Student: A lysine at the end of a helix stands out in this site on a putative two-component system response regulator from Pseudoxanthomonas. The binder is an antibody Fv.

Target: MSQPLRVLLVEDQADLRELMADALTGLGMQVATAADANSALSLLDADPVVDVLLSDVYMPGQMSGAELAVRVCSKFPEVRVILASGQGRHQLPELPASVEFVQKPYSLAQLIGLLRNRASA

Starting design: VH: EVQLVQSGAEVKKPGASVKVSCKASGYTFTRYWMHWVRQAPGQGLEWIGGIRPRYGTTKYRRKFQGRVTMTADTSTSTVYMELSSLRSEDTAVYYCTREELNGIYDFFDYWGQGTLVTVSS VL: DVQVTQSPSSLSASVGDRVTITCRSSQSIFEDLLKLGFSWYLHKPGKAPQLLIYGASNRESGVPDRFSGSGSGTDFTLTISSLQPEDFATYYCLQNLYFPITFGQGTKVEIK

Structure prediction before any mutation:
Amino acid sequence: MSQPLRVLLVEDQADLRELMADALTGLGMQVATAADANSALSLLDADPVVDVLLSDVYMPGQMSGAELAVRVCSKFPEVRVILASGQGRHQLPELPASVEFVQKPYSLAQLIGLLRNRASA
Amino acid sequence: EVQLVQSGAEVKKPGASVKVSCKASGYTFTRYWMHWVRQAPGQGLEWIGGIRPRYGTTKYRRKFQGRVTMTADTSTSTVYMELSSLRSEDTAVYYCTREELNGIYDFFDYWGQGTLVTVSS
Amino acid sequence: DVQVTQSPSSLSASVGDRVTITCRSSQSIFEDLLKLGFSWYLHKPGKAPQLLIYGASNRESGVPDRFSGSGSGTDFTLTISSLQPEDFATYYCLQNLYFPITFGQGTKVEIK
Repeated sequence: MSQPLRVLLVEDQADLRELMADALTGLGMQVATAADANSALSLLDADPVVDVLLSDVYMPGQMSGAELAVRVCSKFPEVRVILASGQGRHQLPELPASVEFVQKPYSLAQLIGLLRNRASA
Repeated sequence: EVQLVQSGAEVKKPGASVKVSCKASGYTFTRYWMHWVRQAPGQGLEWIGGIRPRYGTTKYRRKFQGRVTMTADTSTSTVYMELSSLRSEDTAVYYCTREELNGIYDFFDYWGQGTLVTVSS
Repeated sequence: DVQVTQSPSSLSASVGDRVTITCRSSQSIFEDLLKLGFSWYLHKPGKAPQLLIYGASNRESGVPDRFSGSGSGTDFTLTISSLQPEDFATYYCLQNLYFPITFGQGTKVEIK
């Protein structure tokens, strides 16, 4: 099978961050975590490889998950961006077309299905 | 210390091609965009395009699409810009510059010394 | 594409004058984010451009205090509080959030 999927999980709530990181790690992924957008960007600057960034659309701090998504799509175009929101895609700010999204609440099965999704050759 | 050293001046005929090099040192070459910016006589600064050396991802200004090719050689930490089908209006000083990703900020912090390309009949 | 309009295109000033240069961006989907990729450069003939201000308002190391930047939304300003002889140059703003990266058209500052 392929190399482990390398996930950057951006989640401001420490307990949820740890729980989600443990779940994804248990499924064979390599998981790095960040509590906010600035920490996520610092990791992307320093970490040589991230396959997927997973973040909520709305999180507190200087930069929302939507704003983080715009910047990552622009400056790290090789990184897939998945945003989680309680709202549907049509209710969100205009985002780059490449941004994938999952509507909360979602099951772990939905998230795994999305993470394993590959573009057709 | 970060340094960007460019190849020397070039004189070309219309219709020819030119390949300018930019050798980087003092930082992790593969993690940051390298950009090319030119200034024709009496004109302002013009962004041509950029390359992310880790994956070879390129972005070009539309007016140069089809005439410009940027490549990176990670073994020598060198970026190349090739501009084909040269015209007299391509006479300019060509600069390479590094995009700094300092946490949440984007800017061009280091510049090569410039390479004069003269296109004359 | 994000357009950046810089004004004035040139100005004449005396040593000691206060100089103000403005740039306006055409796009503001995430206004606070735009400033993070907004920077100002000084360019003299025969030299590489020099970074002055990044993130709209942060002075680069070694840049004199007389240079300051500000901006909100789509409007950004570079101010030189007391013009010195070495400040004779062309100044450019740059937005670097979106591709294609775009410079303002430049402001040539000439000494009277």

Tutor: The structures and outcomes are all computed, with no experiment behind them. That lysine is K75, and R71 lies a turn earlier. Binder residues are marked heavy or light, unmarked ones are the target's, and numbering is sequential along each chain.

Student: If we swap in heavy R52->S + heavy G103->N, does the binder hold on any differently?

Tutor: Yes, its predicted hold weakens. Heavy R52 rests against F76 and forms a salt bridge with E78, while heavy G103 hydrogen-bonds to R71 through its backbone. The variant cannot be placed reliably, and this step cannot separate the two substitutions.

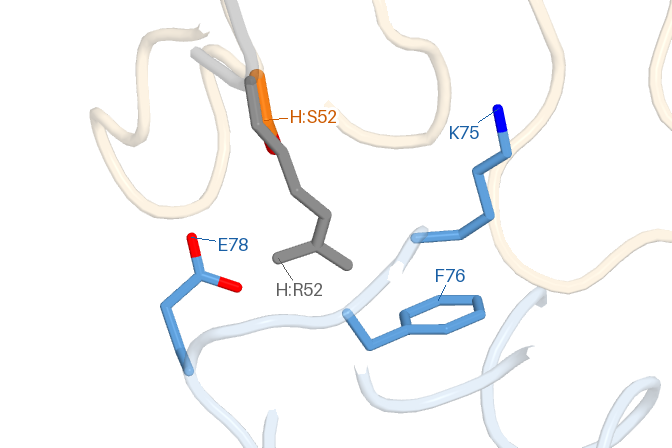
Heavy R52->S is overlaid on the earlier pose near K75, F76 and E78, with the old side chain gray, the new orange and target residues blue. Dashes in these pictures mark polar contacts in a single prediction; only those that persist from model to model count as bonds in the text.

Student: Tell me whether heavy W33->E + heavy R54->T affects binding.

Tutor: It seems to: modelled binding weakens. Heavy W33 hydrogen-bonds to the K75 backbone and lies against P77, and heavy R54 touches P48. The new contacts are uncertain, but a more negative binder may sit poorly near D47 and E78.

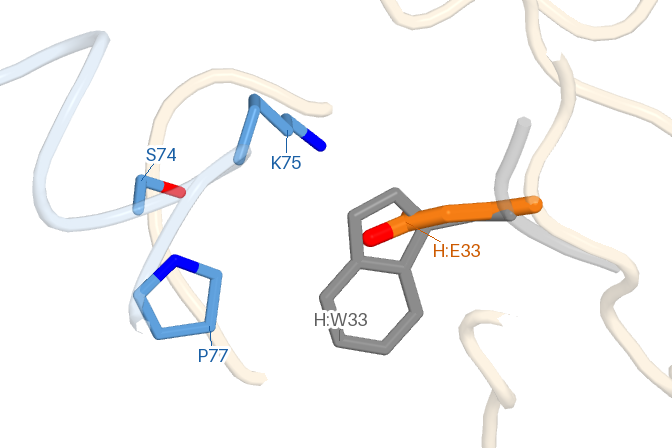
Heavy W33->E is overlaid on the earlier pose near S74, K75 and P77.

Student: Give me a call on heavy G103->D: keep, cut, or indifferent?

Tutor: Cut; predicted binding worsens, and no dependable pose emerges. Glycine's small size and flexibility may let its backbone reach R71, which would also fit the earlier asparagine result.

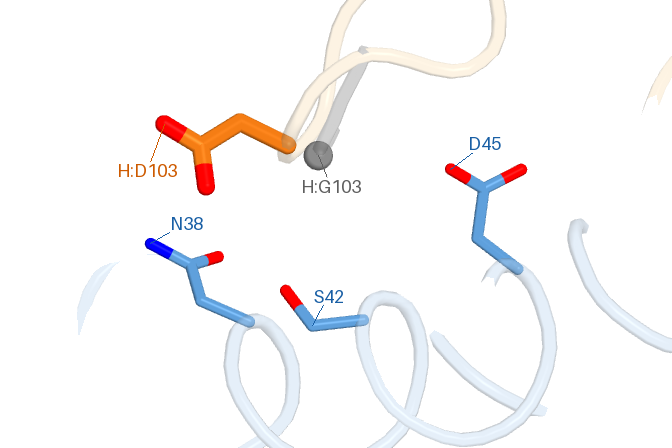
Heavy G103->D is shown with N38, S42 and D45.

Student: Should I worry about heavy R52->K + heavy D106->Y?

Tutor: Yes, binding is predicted to worsen. The original residues form salt bridges with E78 and R71, respectively. Lysine keeps the charge with less reach, while tyrosine replaces an acid with a bulky ring. Either could be responsible, and the variant's placement is unclear.

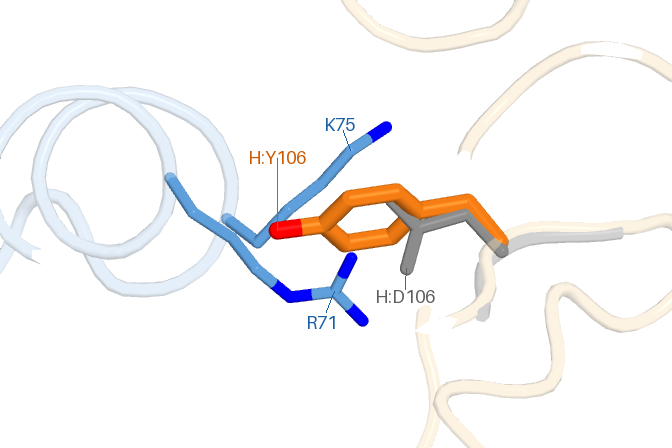
Heavy D106->Y is overlaid on the earlier pose near R71 and K75.

Student: If we make heavy W33->M, do we lose affinity?

Tutor: Yes, predicted affinity falls. Its contacts are unresolved, but methionine, like glutamate, lacks both a ring NH for the K75 backbone and a flat face for P77. That probably matters here.

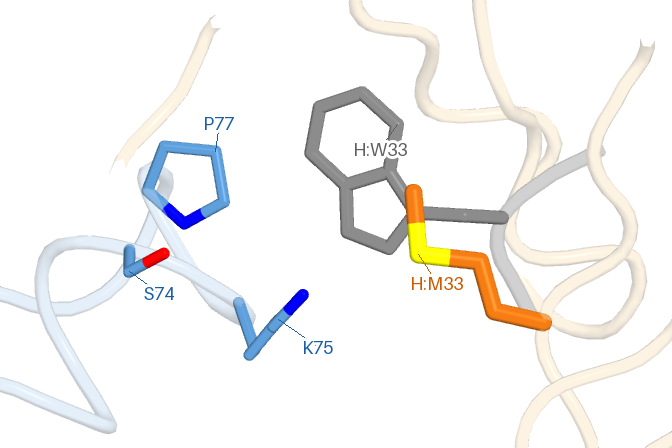
Heavy W33->M is shown with S74, K75 and P77.

Student: Heavy R52->F: keep or toss, binding-wise?

Tutor: Toss; computed binding worsens, so the starting design remains the incumbent. There is no trustworthy pose to inspect. Phenylalanine could in principle lean on F76, but it cannot pair with E78. Arginine's combination of length and charge seems preferred.

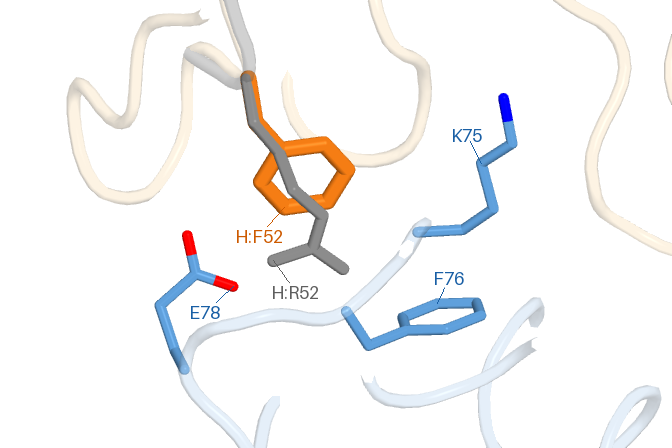
Heavy R52->F is overlaid on the earlier pose near K75, F76 and E78.

Student: With light I101->Y, does the binder hold on any differently?

Tutor: Yes, it is predicted to hold better, and becomes the incumbent. Isoleucine only grazes K75, whereas tyrosine hydrogen-bonds to it, presumably thanks to its longer reach and hydroxyl. Heavy D106 gains a salt bridge to K75 and light F30 meets A66, although light N96 loses its side-chain bond to K75.

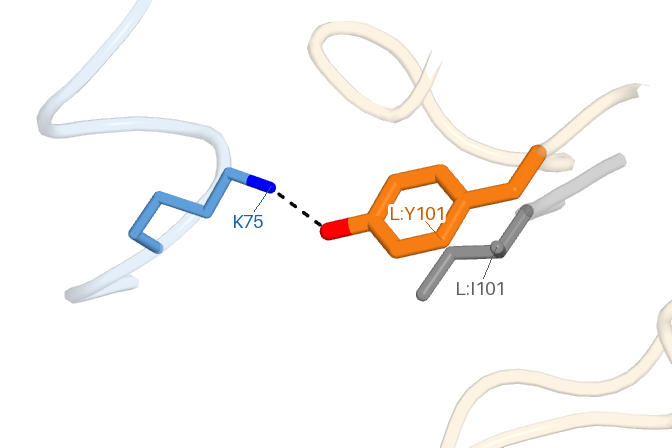
Light I101->Y is shown with K75.

Student: Tell me whether heavy L101->K + heavy I104->T affects binding.

Tutor: It seems to: predicted binding weakens greatly. Heavy L101 lies against K75 and F76. Heavy I104 nestles among N38, Q62 and M63, its backbone bonding to R71. The variant finds no convincing fit. A positive charge beside K75, reduced hydrophobic surface, or both could explain it.

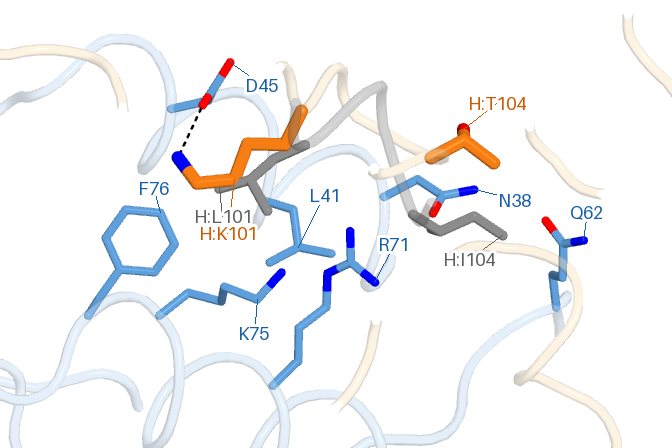
Heavy L101->K + heavy I104->T is shown with N38, Q62, R71, K75 and F76.

Student: Your call on heavy E99->I: keep, cut, or indifferent?

Tutor: Cut; modelled binding is far worse. Glutamate forms a salt bridge with K75, which isoleucine cannot do. The new arrangement is uncertain, but enclosing a lysine without this countercharge is probably costly.

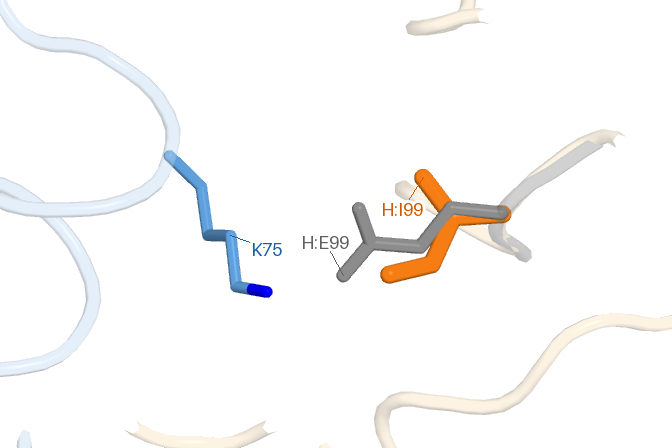
Heavy E99->I is overlaid on the earlier pose near K75.

Student: Should I worry about light D32->S?

Tutor: No, it seems to leave predicted binding alone. Neither residue touches the target consistently, which likely explains the indifference. The incumbent keeps its aspartate.

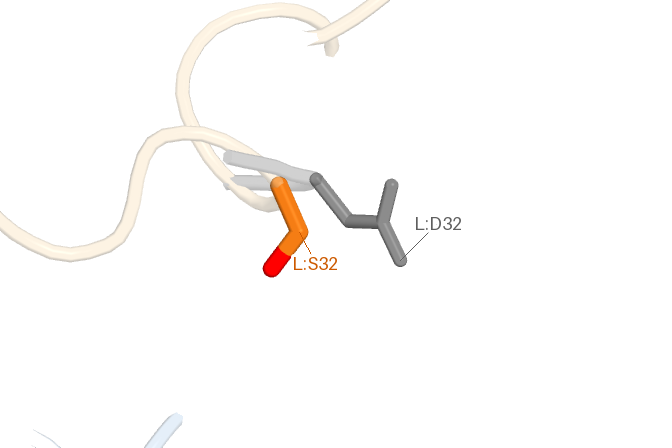
Light D32->S is shown with the old binder overlaid on the new pose and no target residue close enough to draw.

Student: If we make light F99->L, do we lose affinity?

Tutor: Yes, computed affinity falls sharply. The phenylalanine presses against S74, while the leucine variant has no reliable placement. The broad ring may support the fit, though that contact alone hardly explains so large a loss.

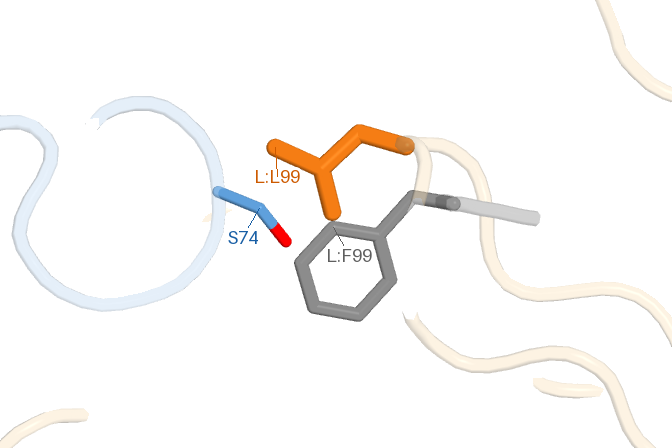
Light F99->L is shown with S74.

Student: Light G37->Q + light N96->T: keep or toss?

Tutor: Keep; predicted binding improves greatly, giving a new incumbent. Where glycine has no steady contact, glutamine hydrogen-bonds to R71, and threonine preserves asparagine's backbone bond to K75. An amide plausibly suits the arginine, but neither substitution is tested alone. The gain comes despite light D32 approaching the similarly charged E67, and despite losing the heavy D106 salt bridge to R71 and the packing of light I29 on E94 and light F30 on L95.

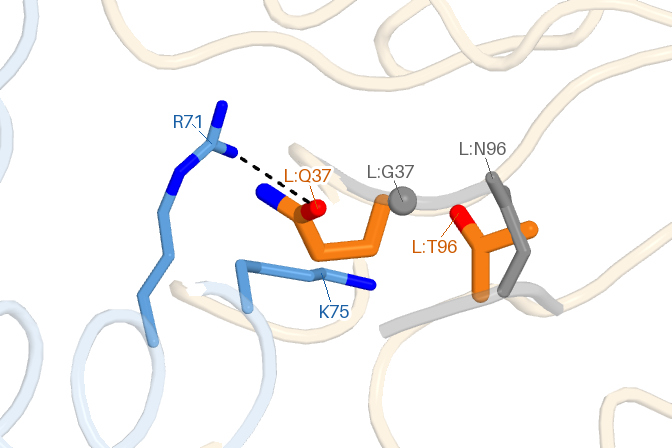
Light G37->Q + light N96->T is shown with R71 and K75.

Student: If we swap in heavy L101->Y + light D32->H, does the hold change?

Tutor: Yes, the modelled hold weakens, so the incumbent stays. Tyrosine keeps leucine's contact with F76 but trades K75 for D45. Histidine removes the acid near E67 and only brushes it and Q62. Heavy T57 gains contact with P77 and a hydrogen bond to E78, but heavy G103 loses its bond to R71, and heavy I104 leaves Q62 and M63. The larger ring may displace that heavy loop, though the histidine could also contribute.

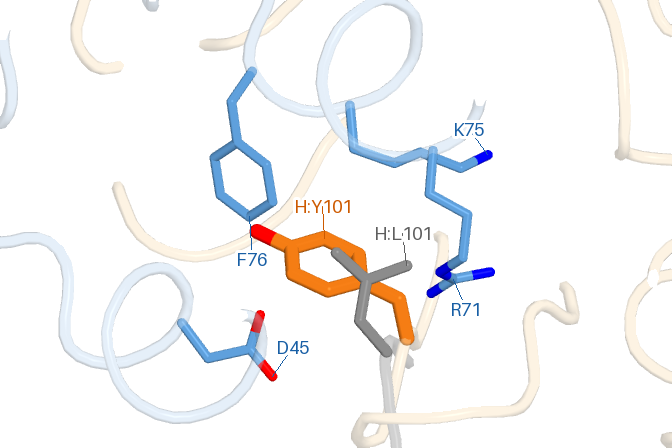
Heavy L101->Y is shown with D45, R71, K75 and F76.

Student: Tell me whether light L97->V affects binding.

Tutor: It seems to: predicted binding improves, and this becomes the incumbent. Both residues merely skim V70, S74 and K75, so their own contacts don't explain it. Elsewhere, light I29 settles against E94 and light F99 against S74, so perhaps the smaller side chain lets the light loops seat better.

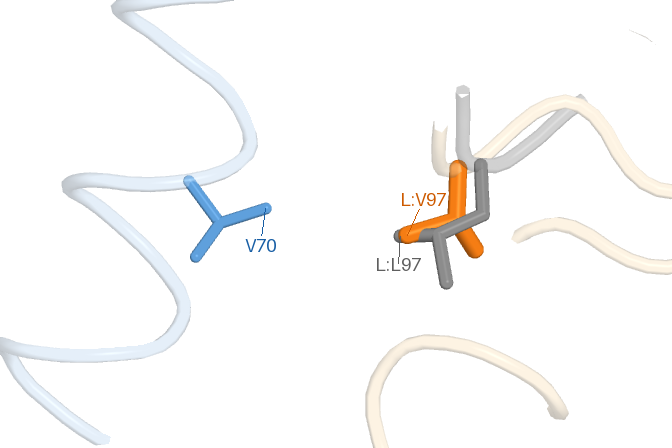
Light L97->V is shown with V70.

Student: Give me a call on heavy I104->V: keep, cut, or indifferent?

Tutor: Indifferent; computed binding is about level, and isoleucine stays. Valine preserves the packing against N38, Q62 and M63 and the backbone bond to R71, adding one to N38. Light L33 and light L36 gain contact with M63, while light I29 loses E94. Either branched hydrophobic side chain appears adequate.

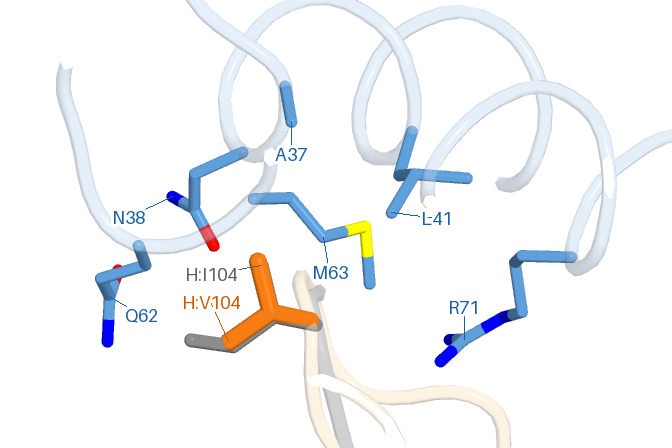
Heavy I104->V is shown with N38, Q62, M63 and R71.

Student: Which design comes out best overall?

Tutor: The one carrying light G37->Q + light N96->T + light L97->V + light I101->Y, with the heavy chain unchanged. It is predicted to bind far better than the start.

Final design: VH: EVQLVQSGAEVKKPGASVKVSCKASGYTFTRYWMHWVRQAPGQGLEWIGGIRPRYGTTKYRRKFQGRVTMTADTSTSTVYMELSSLRSEDTAVYYCTREELNGIYDFFDYWGQGTLVTVSS VL: DVQVTQSPSSLSASVGDRVTITCRSSQSIFEDLLKLQFSWYLHKPGKAPQLLIYGASNRESGVPDRFSGSGSGTDFTLTISSLQPEDFATYYCLQTVYFPYTFGQGTKVEIK

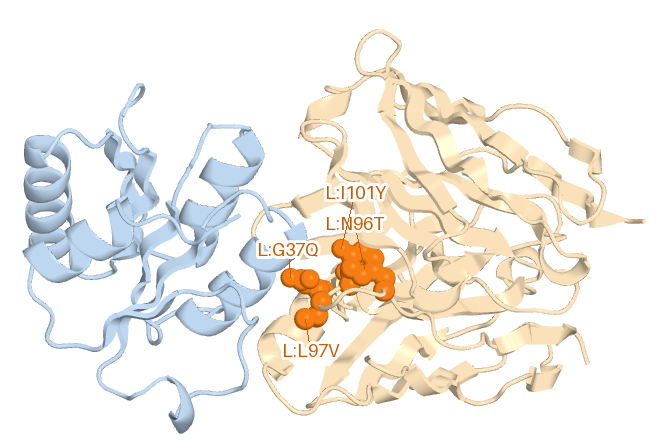
The whole final complex shows the target in pale blue, the binder in pale orange and the side chains that differ from the start as orange spheres.

Student: So what does this target want from a binder?

Tutor: The predictions favor surrounding K75 with complementary partners: acids at heavy E99 and heavy D106, a hydroxyl at light Y101, backbone bonding from light T96, and hydrophobic cover from heavy W33 and heavy L101. For R71, they favor backbone bonds from heavy G103, heavy I104 and heavy Y105, plus the amide of light Q37, tested only alongside light T96.

Around that core, they favor heavy R52 against F76 and E78, an aromatic ring at light F99 against S74, a compact valine at light position 97, and isoleucine or valine at heavy position 104. Light F30 and light L33 cover V70, though no step tests them.

They argue against removing the acid at heavy E99, giving up the rings at heavy W33 or light F99, or replacing heavy R52 or heavy G103. Lysine or tyrosine in place of heavy L101 also looks risky, although that evidence comes only from paired substitutions.